The target is a DinB-like domain-containing protein.

Target sequence: MTAPLQDPAVLAFVGATPAEVGDRLKRELDLFWQHVQTRQGDWQQVQPGREWSPAQEVEHVMLINGAVTGVTRLLLSDRPLRPVPQEPGVLKDGKRQAPESSLPSEQGVAWDEVQGKWAQSRAAAEEVSAQVRATPDRTFWHPFFGELDALNWQRMLASHVMSHRLLLERSAGQGQQGQPERQA

Starting minibinder: YPGDVDISPYDMRVEKEFLRVVKALFLKKNPNPSEEEIKEHLRSAAKFMFGLPDKVFLQVYRRLKKD

Structure prediction before any mutation:
């Protein structure tokens, strides 16, 4: 049995009940999208201190939203669970490294496509969130948190959207002190 | 403090909420940690969860201690 790299109990900060977790997810999805609306001007520019542009960051978030929505739906169902290899994720300088299946494309999501794709990603995630309950006897391995039930998968989703929102806001904030128009 | 950055754009409530939970769990497992052990554990968790830069963490940590 492989120990998790982070105690999944920390996920409780998202919320204690399915309703609280769902409300937190909705709030974070709203805040994320509100911020994304401000990033057209640097949509394709790799962010300071990151390997990704905002286009890539948003694509990564949507890939994770889809994967977590799928796992949560599976855990809420009666479908049989297959054993998943309990392989730990990779840390670099203490930061979680994205698994290969969640890596964005070189261009990320196109600006003229992002609103429609986000709306679809969000609708699917919220549909599952509205049905979520704890599933203590049905878990799925997370590379960093270990075995998570359906409610903890939703907590993880909310925290993931939250963390990427903060990263995006932080990268935008690095330029907000400057008076950049004069710095040609 | 020297080298402080403006953290007003950050959602400090989120980081504080998370770190309070992390601290509580850490103290449950480690009943007599030093201040430095607590700080290092919280720094690592914030970096893990949010990718929080160390300078931002230190400012959040100082404010967390005052609360």
């Amino acid at each position: 049995m492989t120990a998790p790299l982070q105690d999944p109990a920390v996920l409780a900060f998202v919320g204690a009940t399915p309703a609280e977790v769902g409300d937190r997810l909705k709030r974070e999805l709203d805040l994320f999208w509100q911020h994304v609306q401000t990033r057209q001007g640097d949509w394709q520019q790799v962010q300071p201190g990151r390997e990704w542009s905002p286009a890539q960051e948003v694509e990564h978030v949507m890939l994770i939203n889809g994967a977590v929505t799928g796992v949560t739906r599976l855990l809420l169902s009666d479908r049989p669970l297959r054993p998943v290899p309990q392989e730990p994720g990779v840390l670099k300088d203490g930061k979680r490294q994205a698994p290969e299946s969640s890596l964005p494309s070189e261009q990320g999501v196109a600006w003229d496509e992002v609103q429609g794709k986000w709306a679809q990603s969000r609708a699917a995630a919220e549909e599952v969130s509205a049905q979520v309950r704890a599933t203590p006897d049905r878990t799925f391995w997370h590379p960093f948190f270990g075995e998570l039930d359906a409610l903890n998968w939703q907590r993880m989703l909310a925290s993931h959207v939250m963390s990427h929102r903060l990263l995006l806001e932080r990268s935008a904030g690095q330029g907000q002190q400057g008076q950049p128009e004069r710095q040609a | 403090y020297p080298g402080d950055v403006d953290i007003s754009p950050y959602d400090m409530r989120v980081e504080k909420e998370f770190l309070r939970v992390v601290k509580a769990l850490f103290l449950k497992k480690n009943p007599n940690p030093s201040e430095e052990e607590i700080k290092e554990h919280l720094r690592s968790a914030a970096k893990f969860m949010f990718g929080l830069p160390d300078k931002v963490f230190l400012q959040v940590y100082r404010r967390l201690k005052k609360d």

Every structure and binding effect described here is computed, not measured.

The first variant makes two changes, L25S and K47M, to the starting design, which is the template until a variant outranks it. The binder's Leu25, in helix 1, rests against target Ala9 and Val10, and its Lys47, in helix 2, lies along target Gly94 and Lys95. Taken as a pair, the changes are predicted to make binding far weaker. Ser25 hydrogen-bonds to target Asp7, Met47 keeps the lysine's neighbours, and binder Met49 leaves target Phe145. Losing leucine's nonpolar fit is a likely cause, though the two changes are not separated.

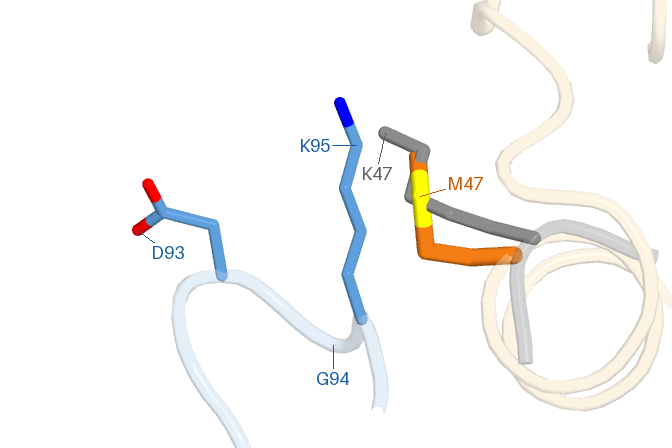
K47M beside target Asp93, Gly94 and Lys95, with the old side chain gray, the new one orange and target residues blue. In every panel, a dashed line is a polar contact in that particular model; a bond that most other predictions lack is treated as absent in the text.

P53W replaces a binder loop proline that has no steady contact with the target. Under this change, predicted binding is far worse. The variant cannot be placed reliably on the target, perhaps because the loop needs proline's rigidity or has no room for tryptophan.

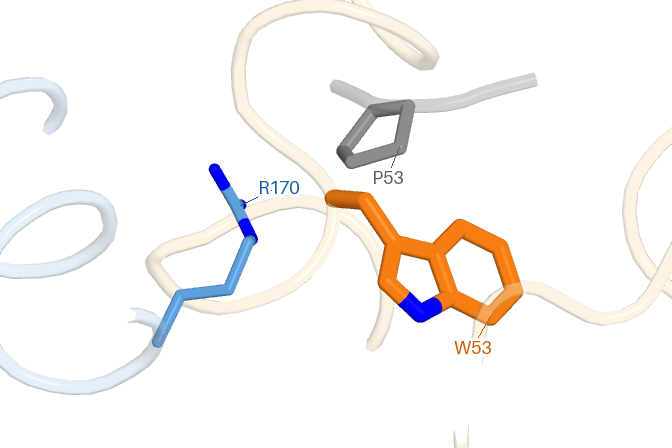
P53W laid onto the template's pose, near target Arg170.

F48W comes with K55N. In helix 2, the binder's Phe48 sits among target Gln6, Leu91, Arg96, Phe144 and Phe145, with a backbone hydrogen bond to Arg96, while its Lys55, in helix 3, has no lasting target contact. The variant is expected to bind better and becomes the template. Trp48 keeps target Gln6, Arg96 and Phe145 and adds a backbone-to-backbone hydrogen bond with Gly94. Binder Asn55 finds no partner, and Met49 loses its contact with target Phe145. The larger ring may suit this target loop, but either change could be responsible.

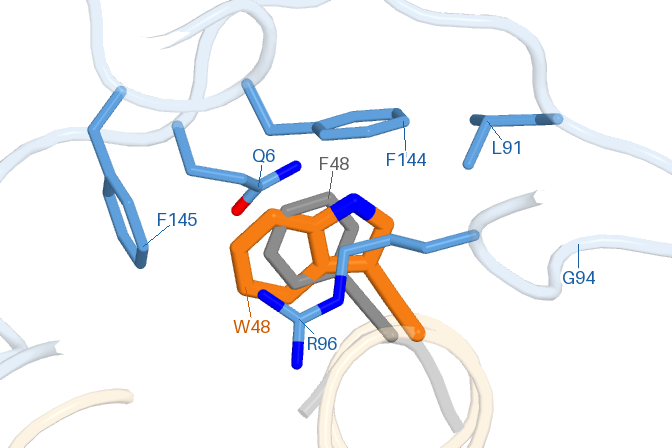
F48W among target Gln6, Leu91, Gly94, Arg96, Phe144 and Phe145.

F50L alters a helix 2 residue whose ring nestles against target Phe13, Met162, Ser163 and Leu166. Taken alone, it is predicted to bind far less tightly than the template. No dependable bound structure emerges. Leucine is also hydrophobic, so this patch probably needs the size and flat shape of the ring.

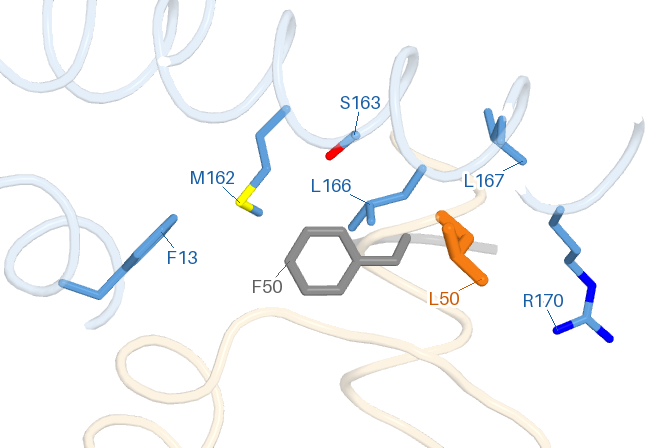
F50L with target Phe13, Met162, Ser163, Leu166, Leu167 and Arg170.

A45M lengthens a helix 2 alanine that makes no consistent target contact. Under A45M, modelled binding is essentially unaffected, and the template stays. Met45 reaches target Gln6, while binder Trp48 loses its hydrogen bond with target Gly94. The two effects may cancel, or neither may matter much.

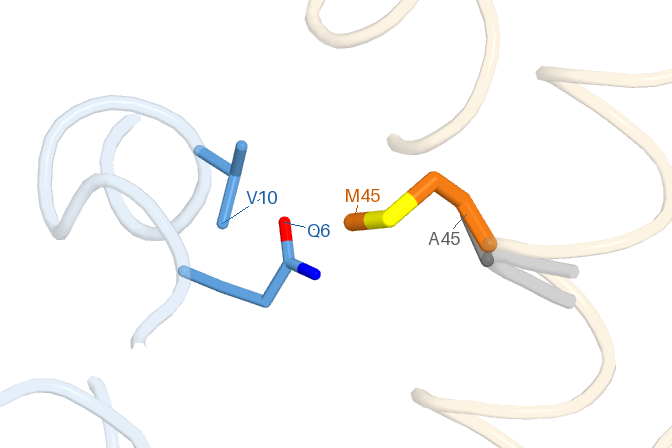
A45M near target Gln6 and Val10.

F18V changes a helix 1 phenylalanine that lies against target Val10 and Phe13. The variant is expected to bind far worse. Its position on the target becomes uncertain. Valine is probably too short to cover this nonpolar surface, and its branched side chain is also less suited to a helix.

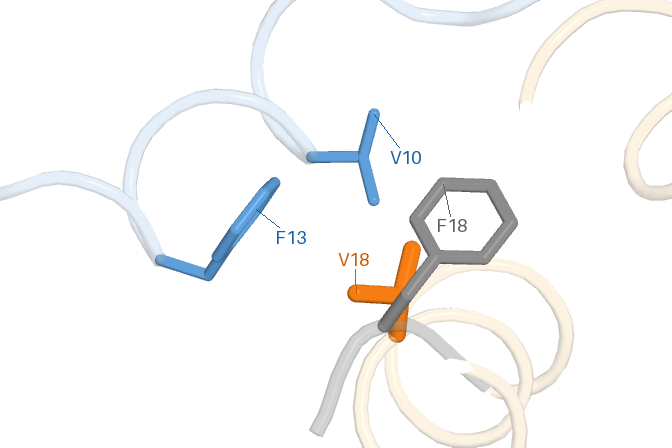
F18V with target Val10 and Phe13.

W48F is paired with L64V. The binder's Trp48 touches target Gln6, Gly94, Arg96 and Phe145, while its Leu64, in helix 3, has no regular target partner. Taken together, the changes give weaker predicted binding than the template. Phe48 regains target Leu91 and Phe144 but loses the Gly94 bond, and binder Met49 returns to target Phe145. These contacts do not clearly explain the decline, which could also come from valine destabilizing helix 3.

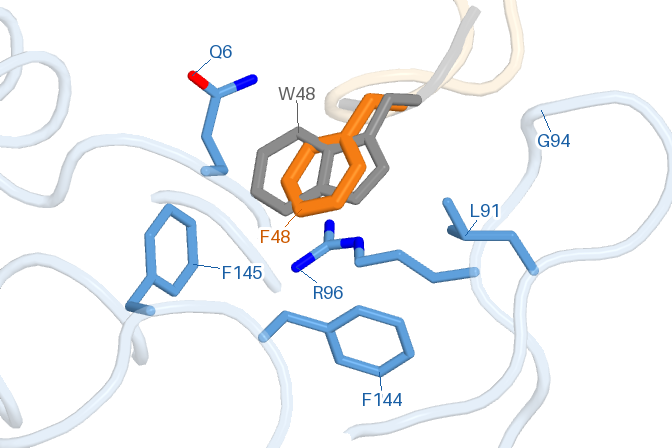
W48F among target Gln6, Leu91, Gly94, Arg96, Phe144 and Phe145.

E15L replaces a helix 1 glutamate that only grazes target Leu166. Under E15L, computed binding is far better, and this variant becomes the template. Leu15 settles against target Met162. Binder Tyr10 gains hydrogen bonds to target Arg24 and Glu28 and a contact with Arg27. The salt bridge from binder Glu17 to target Arg24 disappears, as does the bond from binder Trp48 to target Gly94. The likely benefit is that a nonpolar side chain now meets a hydrophobic patch where a charge is costly to bury.

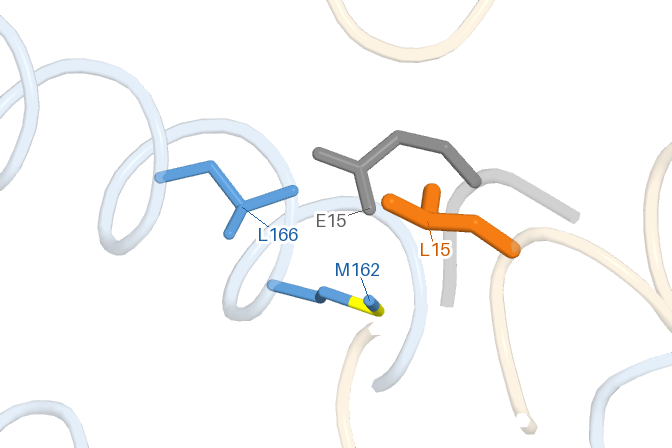
E15L beside target Met162 and Leu166.

K47S shortens a binder lysine that lies along target Gly94 and Lys95 and now hydrogen-bonds to the backbone of Asp93. The variant is predicted to bind about equally and is not kept. Ser47 only brushes target Lys95 and Gln183, which suggests that the lysine's hold on this loop adds little.

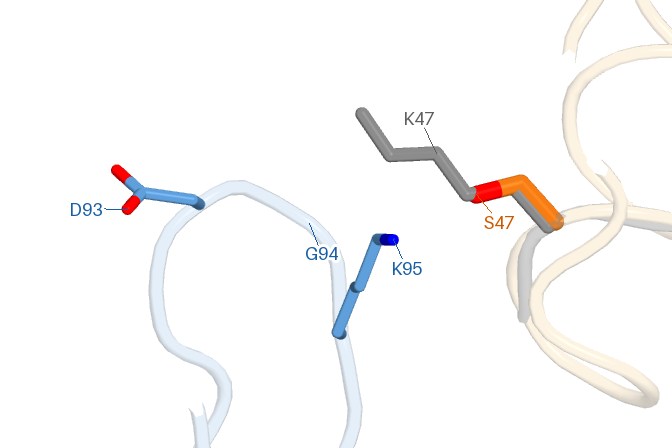
K47S beside target Asp93, Gly94 and Lys95.

M49E puts a charge at a helix 2 position that makes backbone hydrogen bonds with target Arg96 and Ser163. Taken alone, the variant is expected to bind about as tightly as the template, which stays. Glu49 forms a salt bridge with target Arg96, but binder Lys47 loses its loop contacts and binder Arg13 comes near the like-charged target Arg27. These costs may offset the new ion pair.

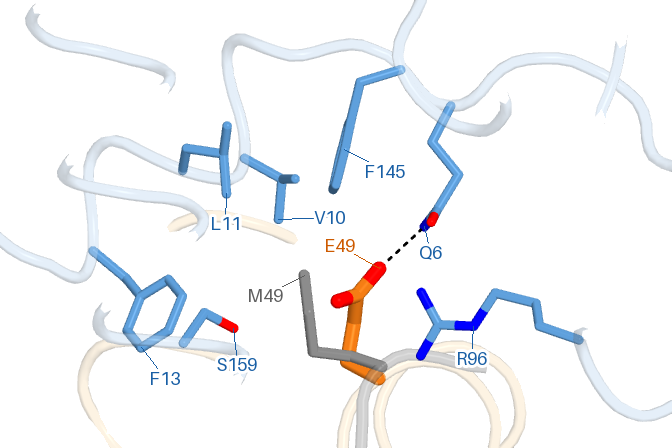
M49E with nearby target residues, including Gln6, Arg96, Phe145 and Ser159.

D11Y and L25F both fall in helix 1. The binder's Asp11 forms a salt bridge with target Arg165, close to the acidic Glu28 and Glu169, and its Leu25 covers target Ala9 and Val10. Under these changes, predicted binding is far worse. Tyr11 hydrogen-bonds to target Glu28 and Arg165 and touches Leu31, Met162 and Leu166, while binder Phe25 keeps only target Ala9. Hydrogen bonds from helix 2 to target Asp93 and Ser163 also vanish. Either ring may disturb how the binder sits, despite the tyrosine's added contacts.

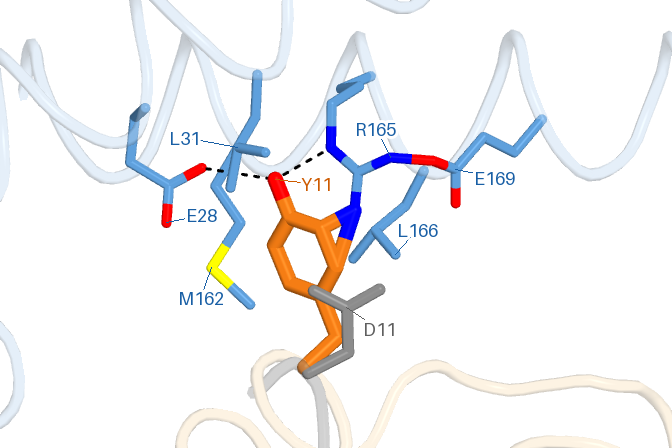
D11Y among target Glu28, Leu31, Met162, Arg165, Leu166 and Glu169.

V21Y enlarges a helix 1 valine that meets target Val10 and Phe13. In the prediction, the variant binds about equally, so the valine stays. Tyr21 keeps both partners and adds target Ala12, while binder Tyr10 loses its hydrogen bond to target Arg24. The site seems to accept extra bulk without rewarding it.

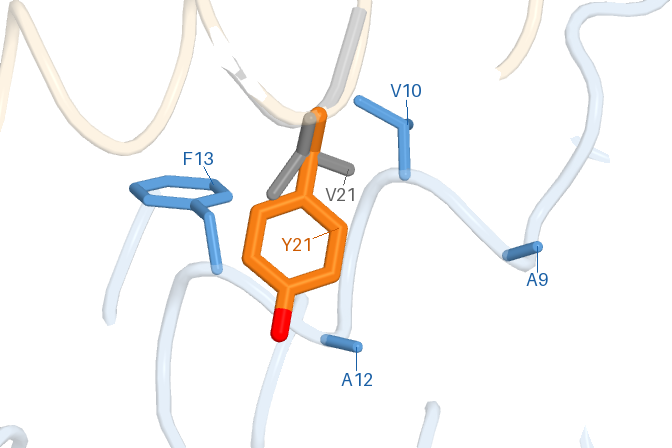
V21Y with target Ala9, Val10, Ala12 and Phe13.

W48N removes a binder ring that, in this template, contacts target Gln6, Leu91, Arg96, Phe144 and Phe145. Taken alone, the change leaves modelled binding about as tight as before and is not adopted. Asn48 hydrogen-bonds to target Gln6 and keeps the backbone bond to Arg96, while binder Met49 picks up target Phe145. These contacts may compensate for the ring.

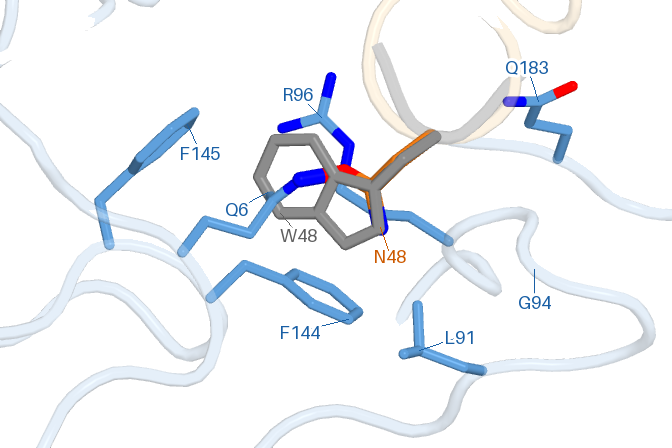
W48N with nearby target residues, including Gln6, Leu91, Arg96, Phe144 and Phe145.

E17K is combined with W48F. The binder's Glu17 leans on target Phe13, and its Trp48 occupies the site around target Arg96 and Phe145. Under this pair, expected binding is largely unaffected, and the template stays. Lys17 still touches target Phe13, though near the positive Arg24, and binder Phe48 keeps all of tryptophan's partners. Either ring appears adequate here, which cautions against blaming position 48 alone for the W48F and L64V result.

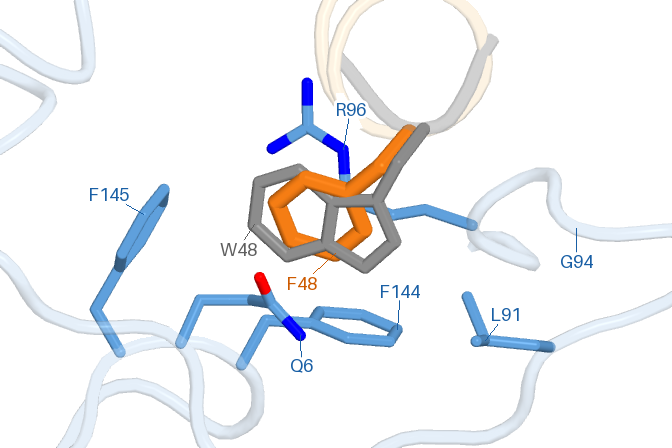
W48F with target Gln6, Leu91, Gly94, Arg96, Phe144 and Phe145.

V22A comes with M49Q. The binder's Val22 contacts target Val10, and its Met49 has backbone hydrogen bonds with target Arg96 and Ser163. The variant is predicted to bind about equally, and neither change is carried forward. Ala22 scarcely reaches target Val10, while binder Gln49 keeps the bond to target Arg96 and trades Ser163 for Ser159. Both positions may be tolerant, or a loss at one may balance a gain at the other.

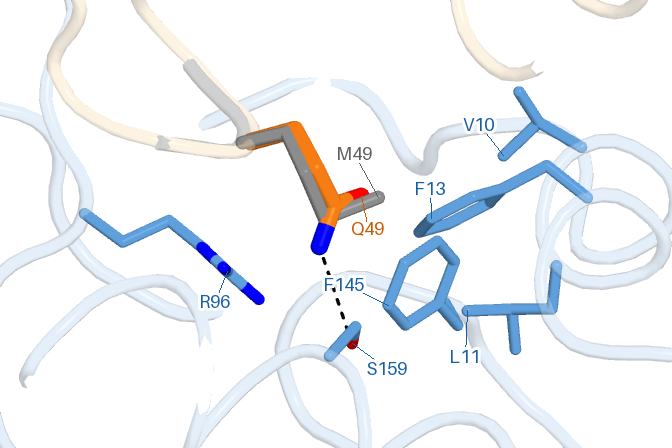
M49Q with target Val10, Leu11, Phe13, Arg96, Phe145 and Ser159.

V14M and V21L lengthen two helix 1 valines, the first touching target Phe13, Arg24 and Met162 and the second target Val10 and Phe13. Taken together, they leave computed binding about level with the template, which stays. Met14 keeps the same partners and Leu21 adds target Ala12, while binder Lys29 loses its salt bridge with target Asp7. Valine probably already supplies enough nonpolar surface at both sites.

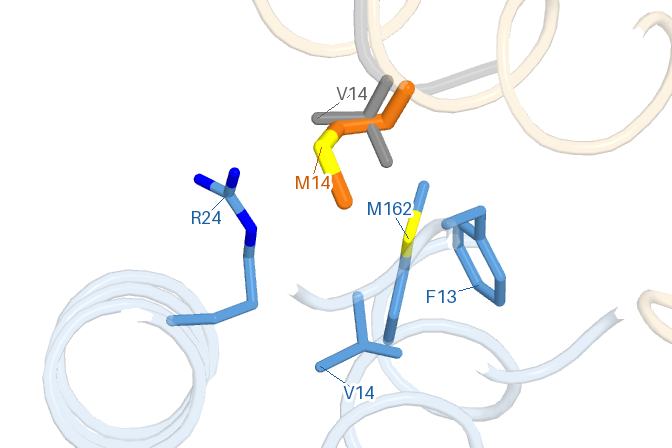
V14M beside target Phe13, Val14, Arg24 and Met162.

The best design carries E15L, F48W and K55N and is predicted to bind far better than the start: YPGDVDISPYDMRVLKEFLRVVKALFLKKNPNPSEEEIKEHLRSAAKWMFGLPDNVFLQVYRRLKKD

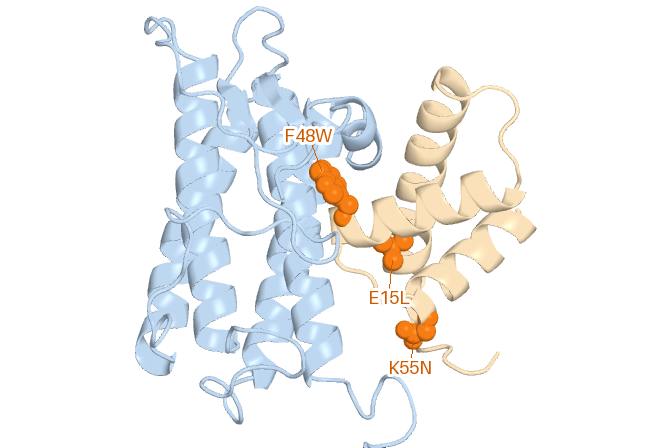
The whole final complex, with the target pale blue, the binder pale orange and the side chains changed by E15L, F48W and K55N as orange spheres.

The predictions favor a binder that covers the target's hydrophobic surface at Val10, Phe13, Met162 and Leu166. The clearest preferences in the binder are phenylalanine at positions 18 and 50 and leucine rather than glutamate at 15. Proline is favored over tryptophan at 53. Leu25 and Asp11 also look worth keeping, although that evidence comes only from paired changes. Around this core, binder Tyr10 hydrogen-bonds to target Arg24 and Glu28, but its contribution is untested.

Modest nonpolar side chains suffice at binder positions 14 and 21, and positions 47 and 49 accept polar replacements. With Leu15 present, position 48 tolerates tryptophan, phenylalanine or asparagine, each keeping a backbone hydrogen bond to target Arg96. The predictions argue against shrinking the two core phenylalanines, placing an acid at position 15, or assuming that a bulkier side chain helps simply because it touches more of the target.